A leucine at the end of a helix, followed by a glycine that begins a loop, marked the binding site on the target, a bacterial HTH deoR-type domain-containing protein. The binder was a nanobody (VHH). All structures and binding effects described here were computed rather than measured, and may be mistaken.

Target sequence: MRGQLNPRQEKALLRMYQEGPEGFKGGMSAEKYIRIAETSRATATRDLQNLVELGALKRKGNLKTTRYYLPHERETADDQA

Starting nanobody: QVQLVESGGGLVQAGGSLRLSCTASGRTSSKMTFAWFRQAPGKEREFLATVYGNGGATYYMDSVKGRFTISRDKGKNTVYLQMDSLKPEDTAVYYCTASDPNSPDDAYWGQGTQVTVSS

Predicted complex (target, then binder):
């Protein structure tokens, strides 16, 4: 495994970090990735899954609600228990 | 839980170098992704660089690319930020963060280490 990012993935991560330290409000969707990277849905799905496997993104939600987040998170998640 | 301790901060003249260390302890994982952020007075916390947990790829913001280098030791529990060609604008508290991408838990953060770059 090379563990290197491809140009599509680099472009998407840059856009997320340009938004702020936590990326896009509501996370990155596959549709947004497709637009940023100008690619097919099949490629976007593979790219996003690879980013999750690398540790570059966290996947949350399921099926229609799947969103991808930068791994840096807020302290308040634990306070709502 | 995981505890992160940063070290290596201090006072340095412009043009100088520092190396920050971040050591993780507790229930650590070899697959954790580490990153460095900084926060200058009156500013929002700023992402600088990351090293991903699986495979070790790195990613840098343009503001530090070429001057800062993130690296990870062979045991994968210590991460470094080598800072060269320091400028007064790099003055900030530097924070290490670690996250397990396969866990729903929030990222872990250190308490920070002060870096002051004098002109």
């Amino acid at each position: 495994m090379r563990g290197q990012l491809n140009p599509r993935q680099e472009k998407a991560l840059l856009r997320m970090y340009q938004e702020g330290p936590e990326g896009f409000k509501g996370g990155m969707s596959a549709e947004k990735y497709i637009r940023i990277a100008e690619t097919s849905r099949a490629t976007a799905t593979r790219d996003l899954q690879n980013l999750v496997e690398l540790g570059a993104l966290k996947r949350k939600g399921n099926l229609k609600t799947t969103r991808y987040y930068l791994p840096h998170e807020r302290e308040t998640a634990d306070d709502q228990a | 839980q995981v505890q992160l301790v940063e070290s290596g901060g201090g006072l340095v003249q412009a043009g100088g170098s520092l190396r920050l260390s971040c050591t993780a302890s507790g229930r650590t994982s070899s697959k954790m992704t580490f990153a460095w952020f900084r926060q200058a007075p009156g500013k929002e916390r700023e992402f600088l660089a990351t090293v991903y947990g699986n495979g070790g790829a790195t990613y840098y913001m343009d503001s530090v690319k070429g001057r800062f280098t993130i690296s990870r030791d062979k045991g994968k529990n210590t991460v470094y930020l080598q800072m060269d060609s320091l400028k007064p604008e790099d003055t900030a508290v530097y924070y290490c963060t670690a996250s397990d991408p396969n866990s729903p838990d929030d990222a872990y953060w250190g308490q920070g280490t002060q870096v002051t770059v004098s002109s």

Residues are numbered sequentially along each chain, not by an antibody scheme. The nanobody's CDR2 lay against that leucine, target L54, and reached across to target L5 and Y17, while CDR3 met target K58 and the loop around P71. Each design was made from the best one so far, called the parent, and compared with it.

The first replacement was A57→I in CDR2, where alanine had touched only target G3. Predicted binding improved, and this design became the parent. Isoleucine kept that contact and added target Q4, L5's neighbour, as well as L54, probably filling space that a methyl group could not reach.

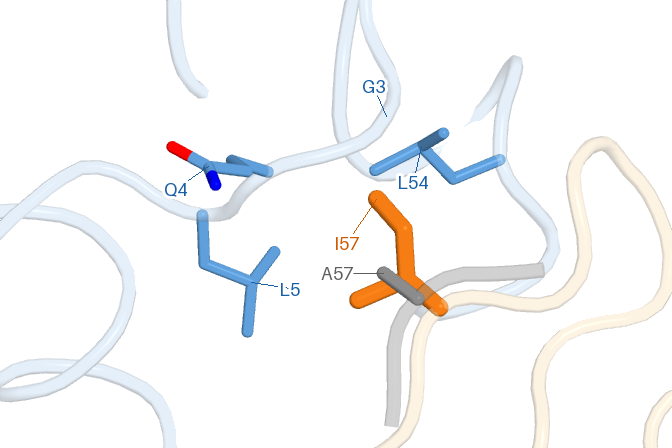
The A57→I replacement, with the old side chain in gray, the new one in orange and target G3, Q4, L5 and L54 in blue. In every panel, a dashed line is a polar contact in that particular model; the text counts only contacts that most of the models share.

Next came Y59→N in CDR2. The tyrosine had rested against target L5, E10, L13 and Y17 and hydrogen-bonded to the backbone of E10 and L14. The design scored far below the parent. It could not be placed reliably on the target, presumably because asparagine was too short and polar to stand in for the ring and its hydroxyl.

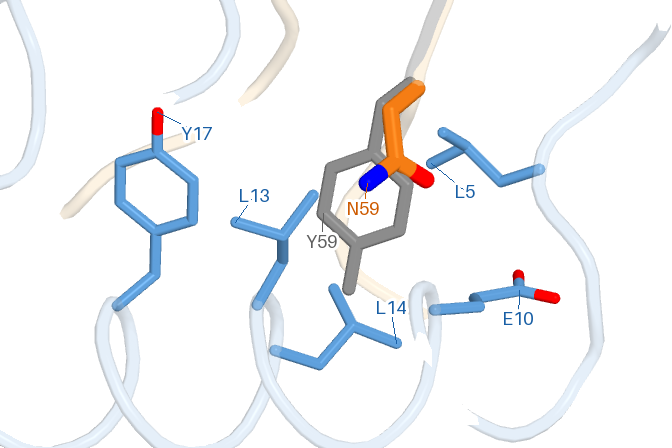
Y59→N, shown with target L5, E10, L13, L14 and Y17.

G53→V added a side chain to a CDR2 glycine that only grazed target L54. The predicted effect was strongly negative, and no trustworthy complex emerged. The loop may have needed glycine's small size or its unusual backbone freedom.

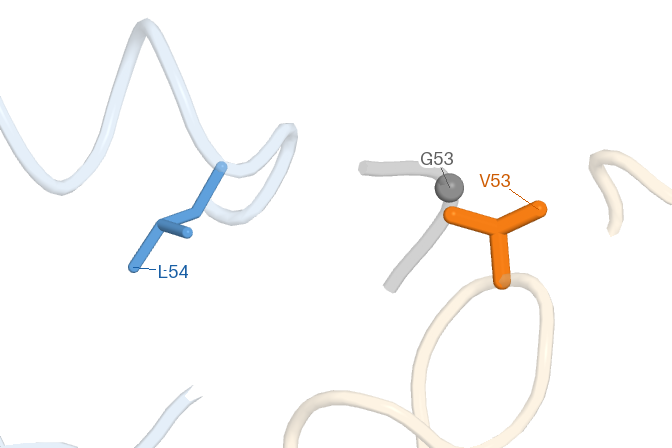
G53→V beside target L54.

Y52→W enlarged a CDR2 ring that sat against target L5, L54 and A56. The modelled interaction got weaker. Tryptophan also reached target L13 and G55, but binder I57 lost target Q4 and binder Y59 stopped packing against target E10. The larger ring seemed to gain its contacts at its neighbours' expense.

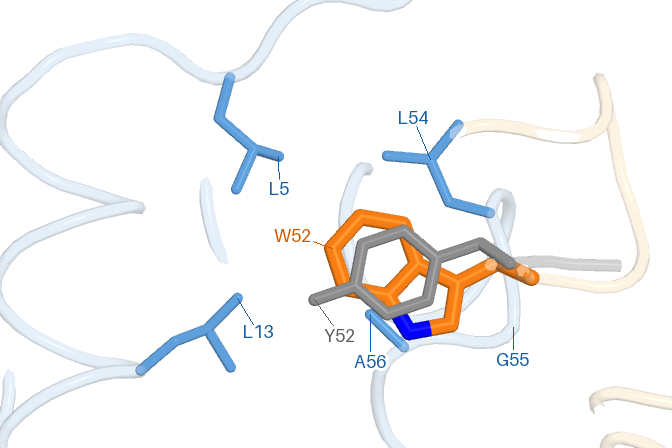
Y52→W among target L5, L13, L54, G55 and A56.

Y52→F + S99→A removed a hydroxyl from that tyrosine and another from a CDR3 serine, which had hydrogen-bonded to target K58 and the backbone of P71. Predicted binding was essentially unchanged, so the parent stayed. Phenylalanine kept the ring's contacts and added target G55, while alanine still touched P71 without the hydrogen bonds. Either neither hydroxyl mattered much, or a gain offset a loss.

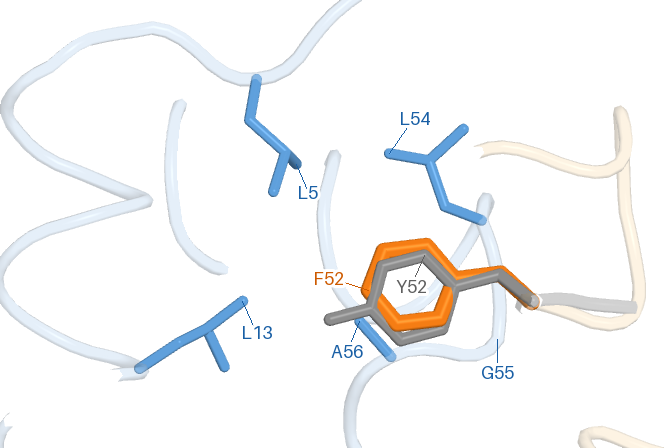
Y52→F with target L5, L13, L54, G55 and A56.

With Y52→E, a carboxylate took the place of the ring that touched target L5, L54 and A56. Predicted binding was greatly reduced, and the nanobody had no dependable placement. Burying a charge among nonpolar side chains would cost it its surrounding water and offer little in return, a likely reason for the result.

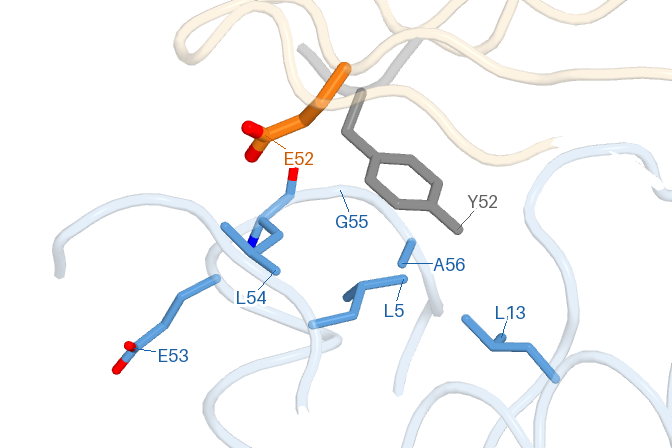
Y52→E laid onto the parent's pose, near target L5, L13, E53, L54, G55 and A56.

Y52→F + P101→V paired phenylalanine at that patch with a replacement of the CDR3 proline that touched target G55. The design scored above the parent, and both replacements were carried forward. Valine kept G55 and extended to target L57, K58 and P71, while phenylalanine again added G55. Binder G53 also regained a backbone hydrogen bond to target L54 that had disappeared with A57→I. Valine's broader packing was a plausible contributor, but neither replacement was tested alone.

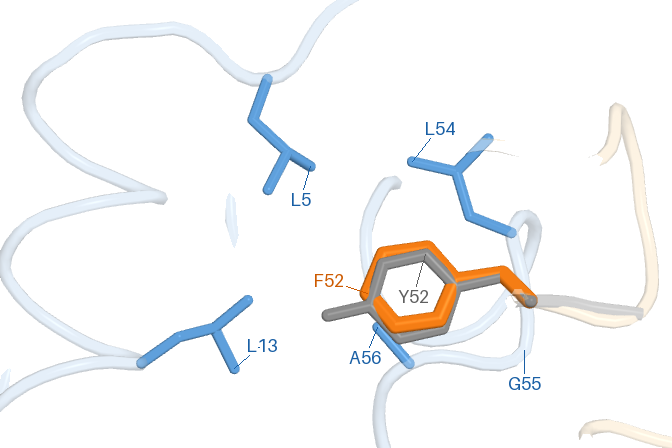
The Y52→F replacement of this pair, with target L5, L13, L54, G55 and A56.

In CDR1, T33→D changed a threonine that hydrogen-bonded to the backbone of target G55 and leaned on P71. The modelled interaction became much weaker. Aspartate touched G55 without the hydrogen bond, and binder G53 lost its bond to target L54. Unlike threonine, a charged aspartate cannot donate a hydrogen bond to a backbone carbonyl, which may explain the loss.

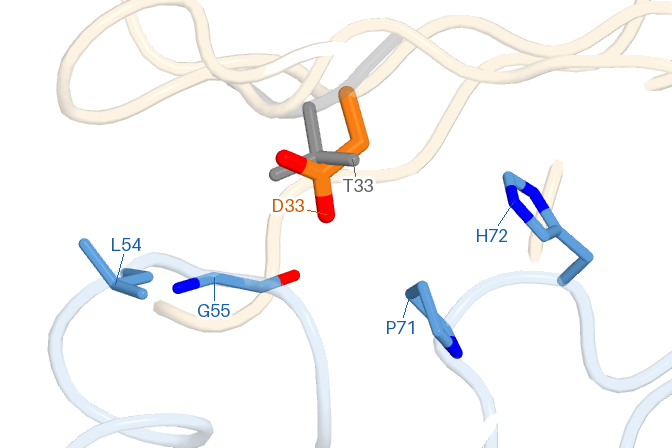
T33→D with target L54, G55, P71 and H72.

A35→R put a long, charged side chain on a CDR1 position where alanine touched target H72. This design fell far below the parent. Arginine hydrogen-bonded to target Y17 and contacted P71, but binder S99 lost its hold on P71 and binder T97 lost H72. The arginine apparently crowded CDR3 away from the target loop.

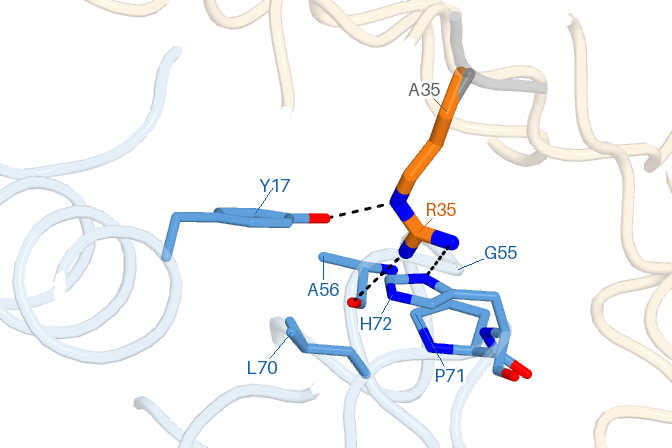
A35→R among target Y17, G55, A56, L70, P71 and H72.

G53→D + G55→H replaced two CDR2 glycines. The first made a backbone hydrogen bond with target L54, and the second had no lasting contact. The predicted effect was sharply negative. Aspartate merely brushed L54, histidine found no steady partner, and binder N54 lost its bonds to the backbone of target E53 and L54. The loop had probably changed shape, though the two replacements' effects could not be separated.

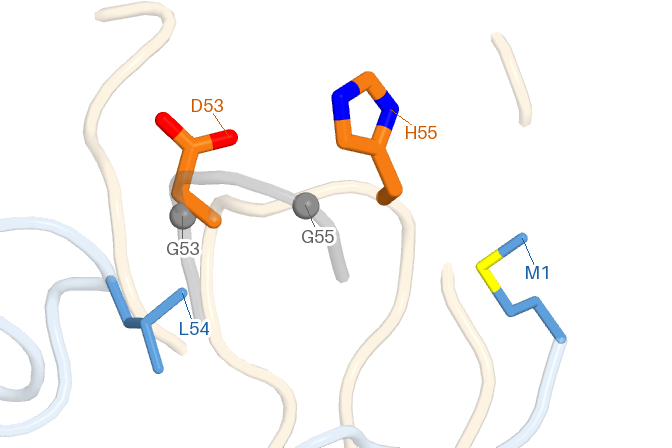
G53→D + G55→H, shown with target M1 and L54.

In CDR3, D106→H replaced an aspartate that had only slight contact with target R74. The modelled interaction got stronger, making this the new parent. Histidine lay along target E73, R74 and E75, and binder A107 and W109 gained hydrogen bonds to the backbone of target E73 and H72, respectively. Removing a negative charge near these glutamates probably eased repulsion, while the ring offered more surface for packing.

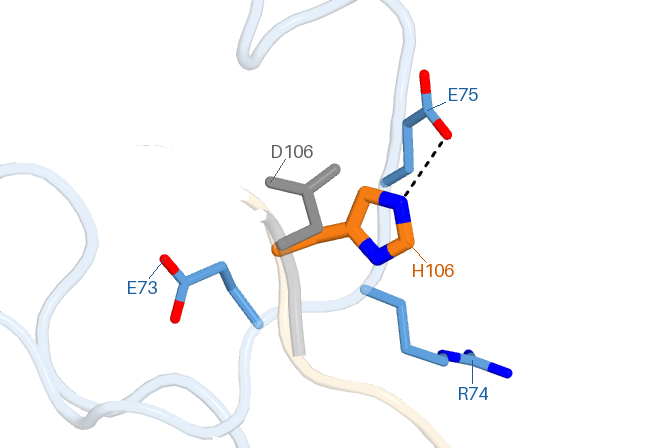
D106→H beside target E73, R74 and E75.

F52→A cut back the CDR2 ring that covered target L5, L54, G55 and A56. Predicted binding dropped steeply, with no reliable arrangement of the two proteins. A methyl group presumably left too much of this nonpolar patch uncovered.

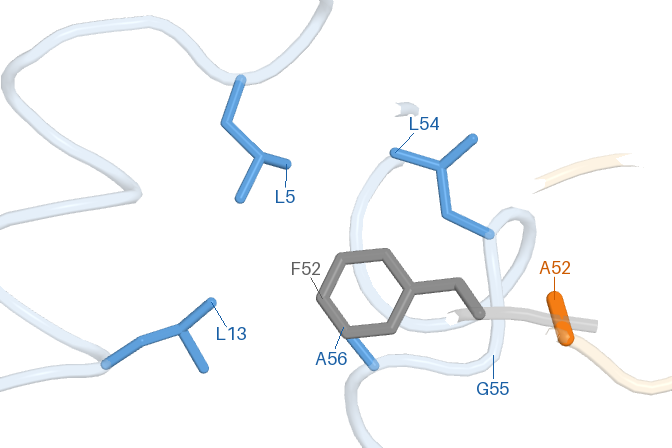
F52→A with target L5, L13, L54, G55 and A56.

G53→L returned to the CDR2 glycine whose backbone bonded to target L54. The design scored far below the parent. Leucine kept that bond and packed against L54, but binder T33 and N54 lost their hydrogen bonds to target G55 and E53, respectively. Together with the valine and aspartate designs, this suggested that a side chain here disturbed the surrounding fit, whatever its polarity.

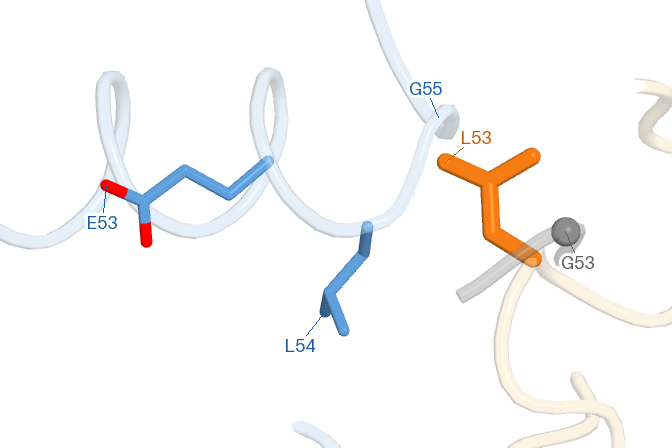
G53→L next to target E53, L54 and G55.

F52→V set a smaller, branched side chain where the ring met target L5, L54, G55 and A56. The modelled interaction was much weaker. Valine kept the other contacts but did not reach L5. Nonpolar character alone seemed insufficient without the length to span the patch.

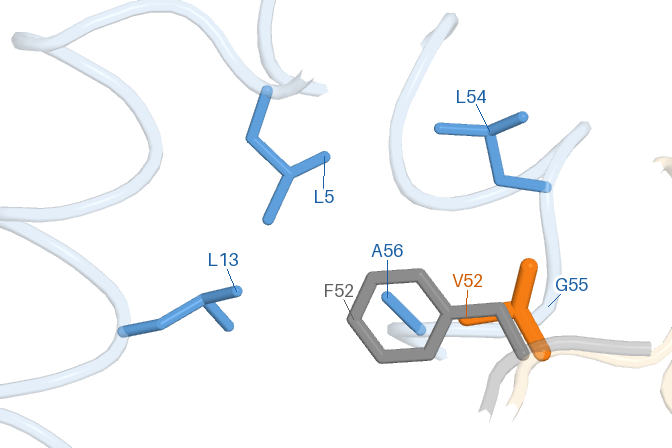
F52→V among target L5, L13, L54, G55 and A56.

D105→S changed a CDR3 aspartate that hydrogen-bonded through its backbone to target K58. The predicted effect was about neutral, and the parent was retained. Serine made the same bond, which probably depended little on the side chain.

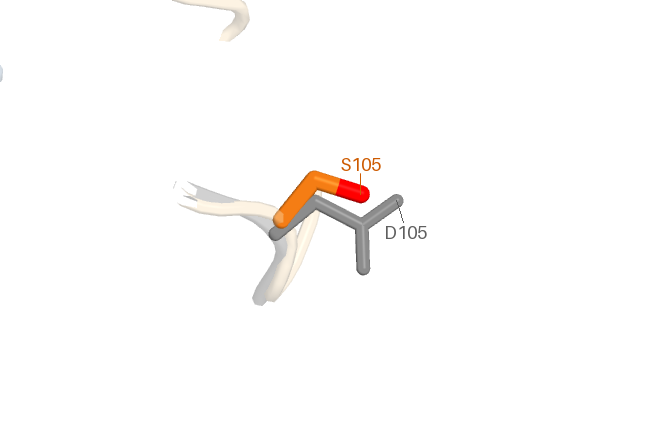
A close view of D105→S on the nanobody.

T33→L exchanged the CDR1 threonine bonded to the backbone of target G55 for a larger, nonpolar residue. Predicted binding was severely reduced, and the complex could not be modelled with confidence. Like aspartate, leucine lacked a hydroxyl, so the result was again consistent with a need for a small hydrogen-bond donor.

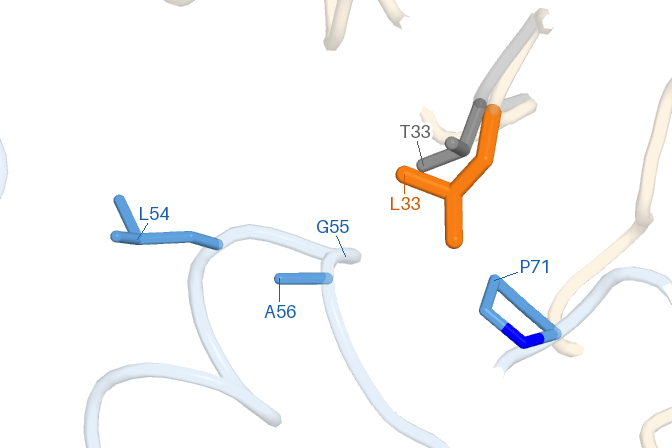
T33→L laid onto the parent's pose, near target L54, G55, A56 and P71.

The best design overall carried Y52→F + A57→I + P101→V + D106→H. It scored far above the starting nanobody, and its interface was predicted with confidence.

Final nanobody: QVQLVESGGGLVQAGGSLRLSCTASGRTSSKMTFAWFRQAPGKEREFLATVFGNGGITYYMDSVKGRFTISRDKGKNTVYLQMDSLKPEDTAVYYCTASDVNSPDHAYWGQGTQVTVSS

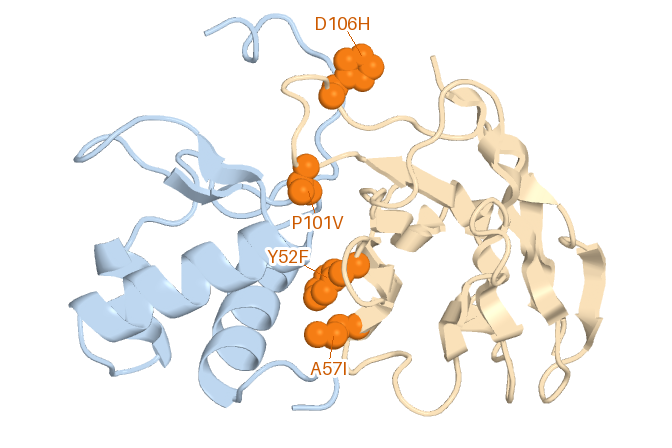
The whole final complex, with the target in pale blue, the nanobody in pale orange and the side chains that differ from the start as orange spheres.

Against this target, the predictions favored nonpolar cover for the patch around target L5 and L54. At binder position 52 that meant a single aromatic ring: tryptophan did worse, and small or charged residues far worse. Isoleucine suited position 57, and position 59 favored keeping its tyrosine against the target helix bearing L13 and Y17. In CDR3, histidine was preferred to aspartate at 106, beside the target's glutamates. Valine at 101 was favored in combination with F52, while position 105 accepted either aspartate or serine.

The predictions also favored preserving hydrogen bonds to the target backbone from E53 to G55, with threonine at binder position 33, glycine at 53 and an undisturbed N54. They argued against a side chain at 53, an acidic or bulky nonpolar residue at 33, and arginine at 35. Added contacts were a poor guide on their own, since several larger side chains touched more of the target while displacing their neighbours and reducing predicted binding.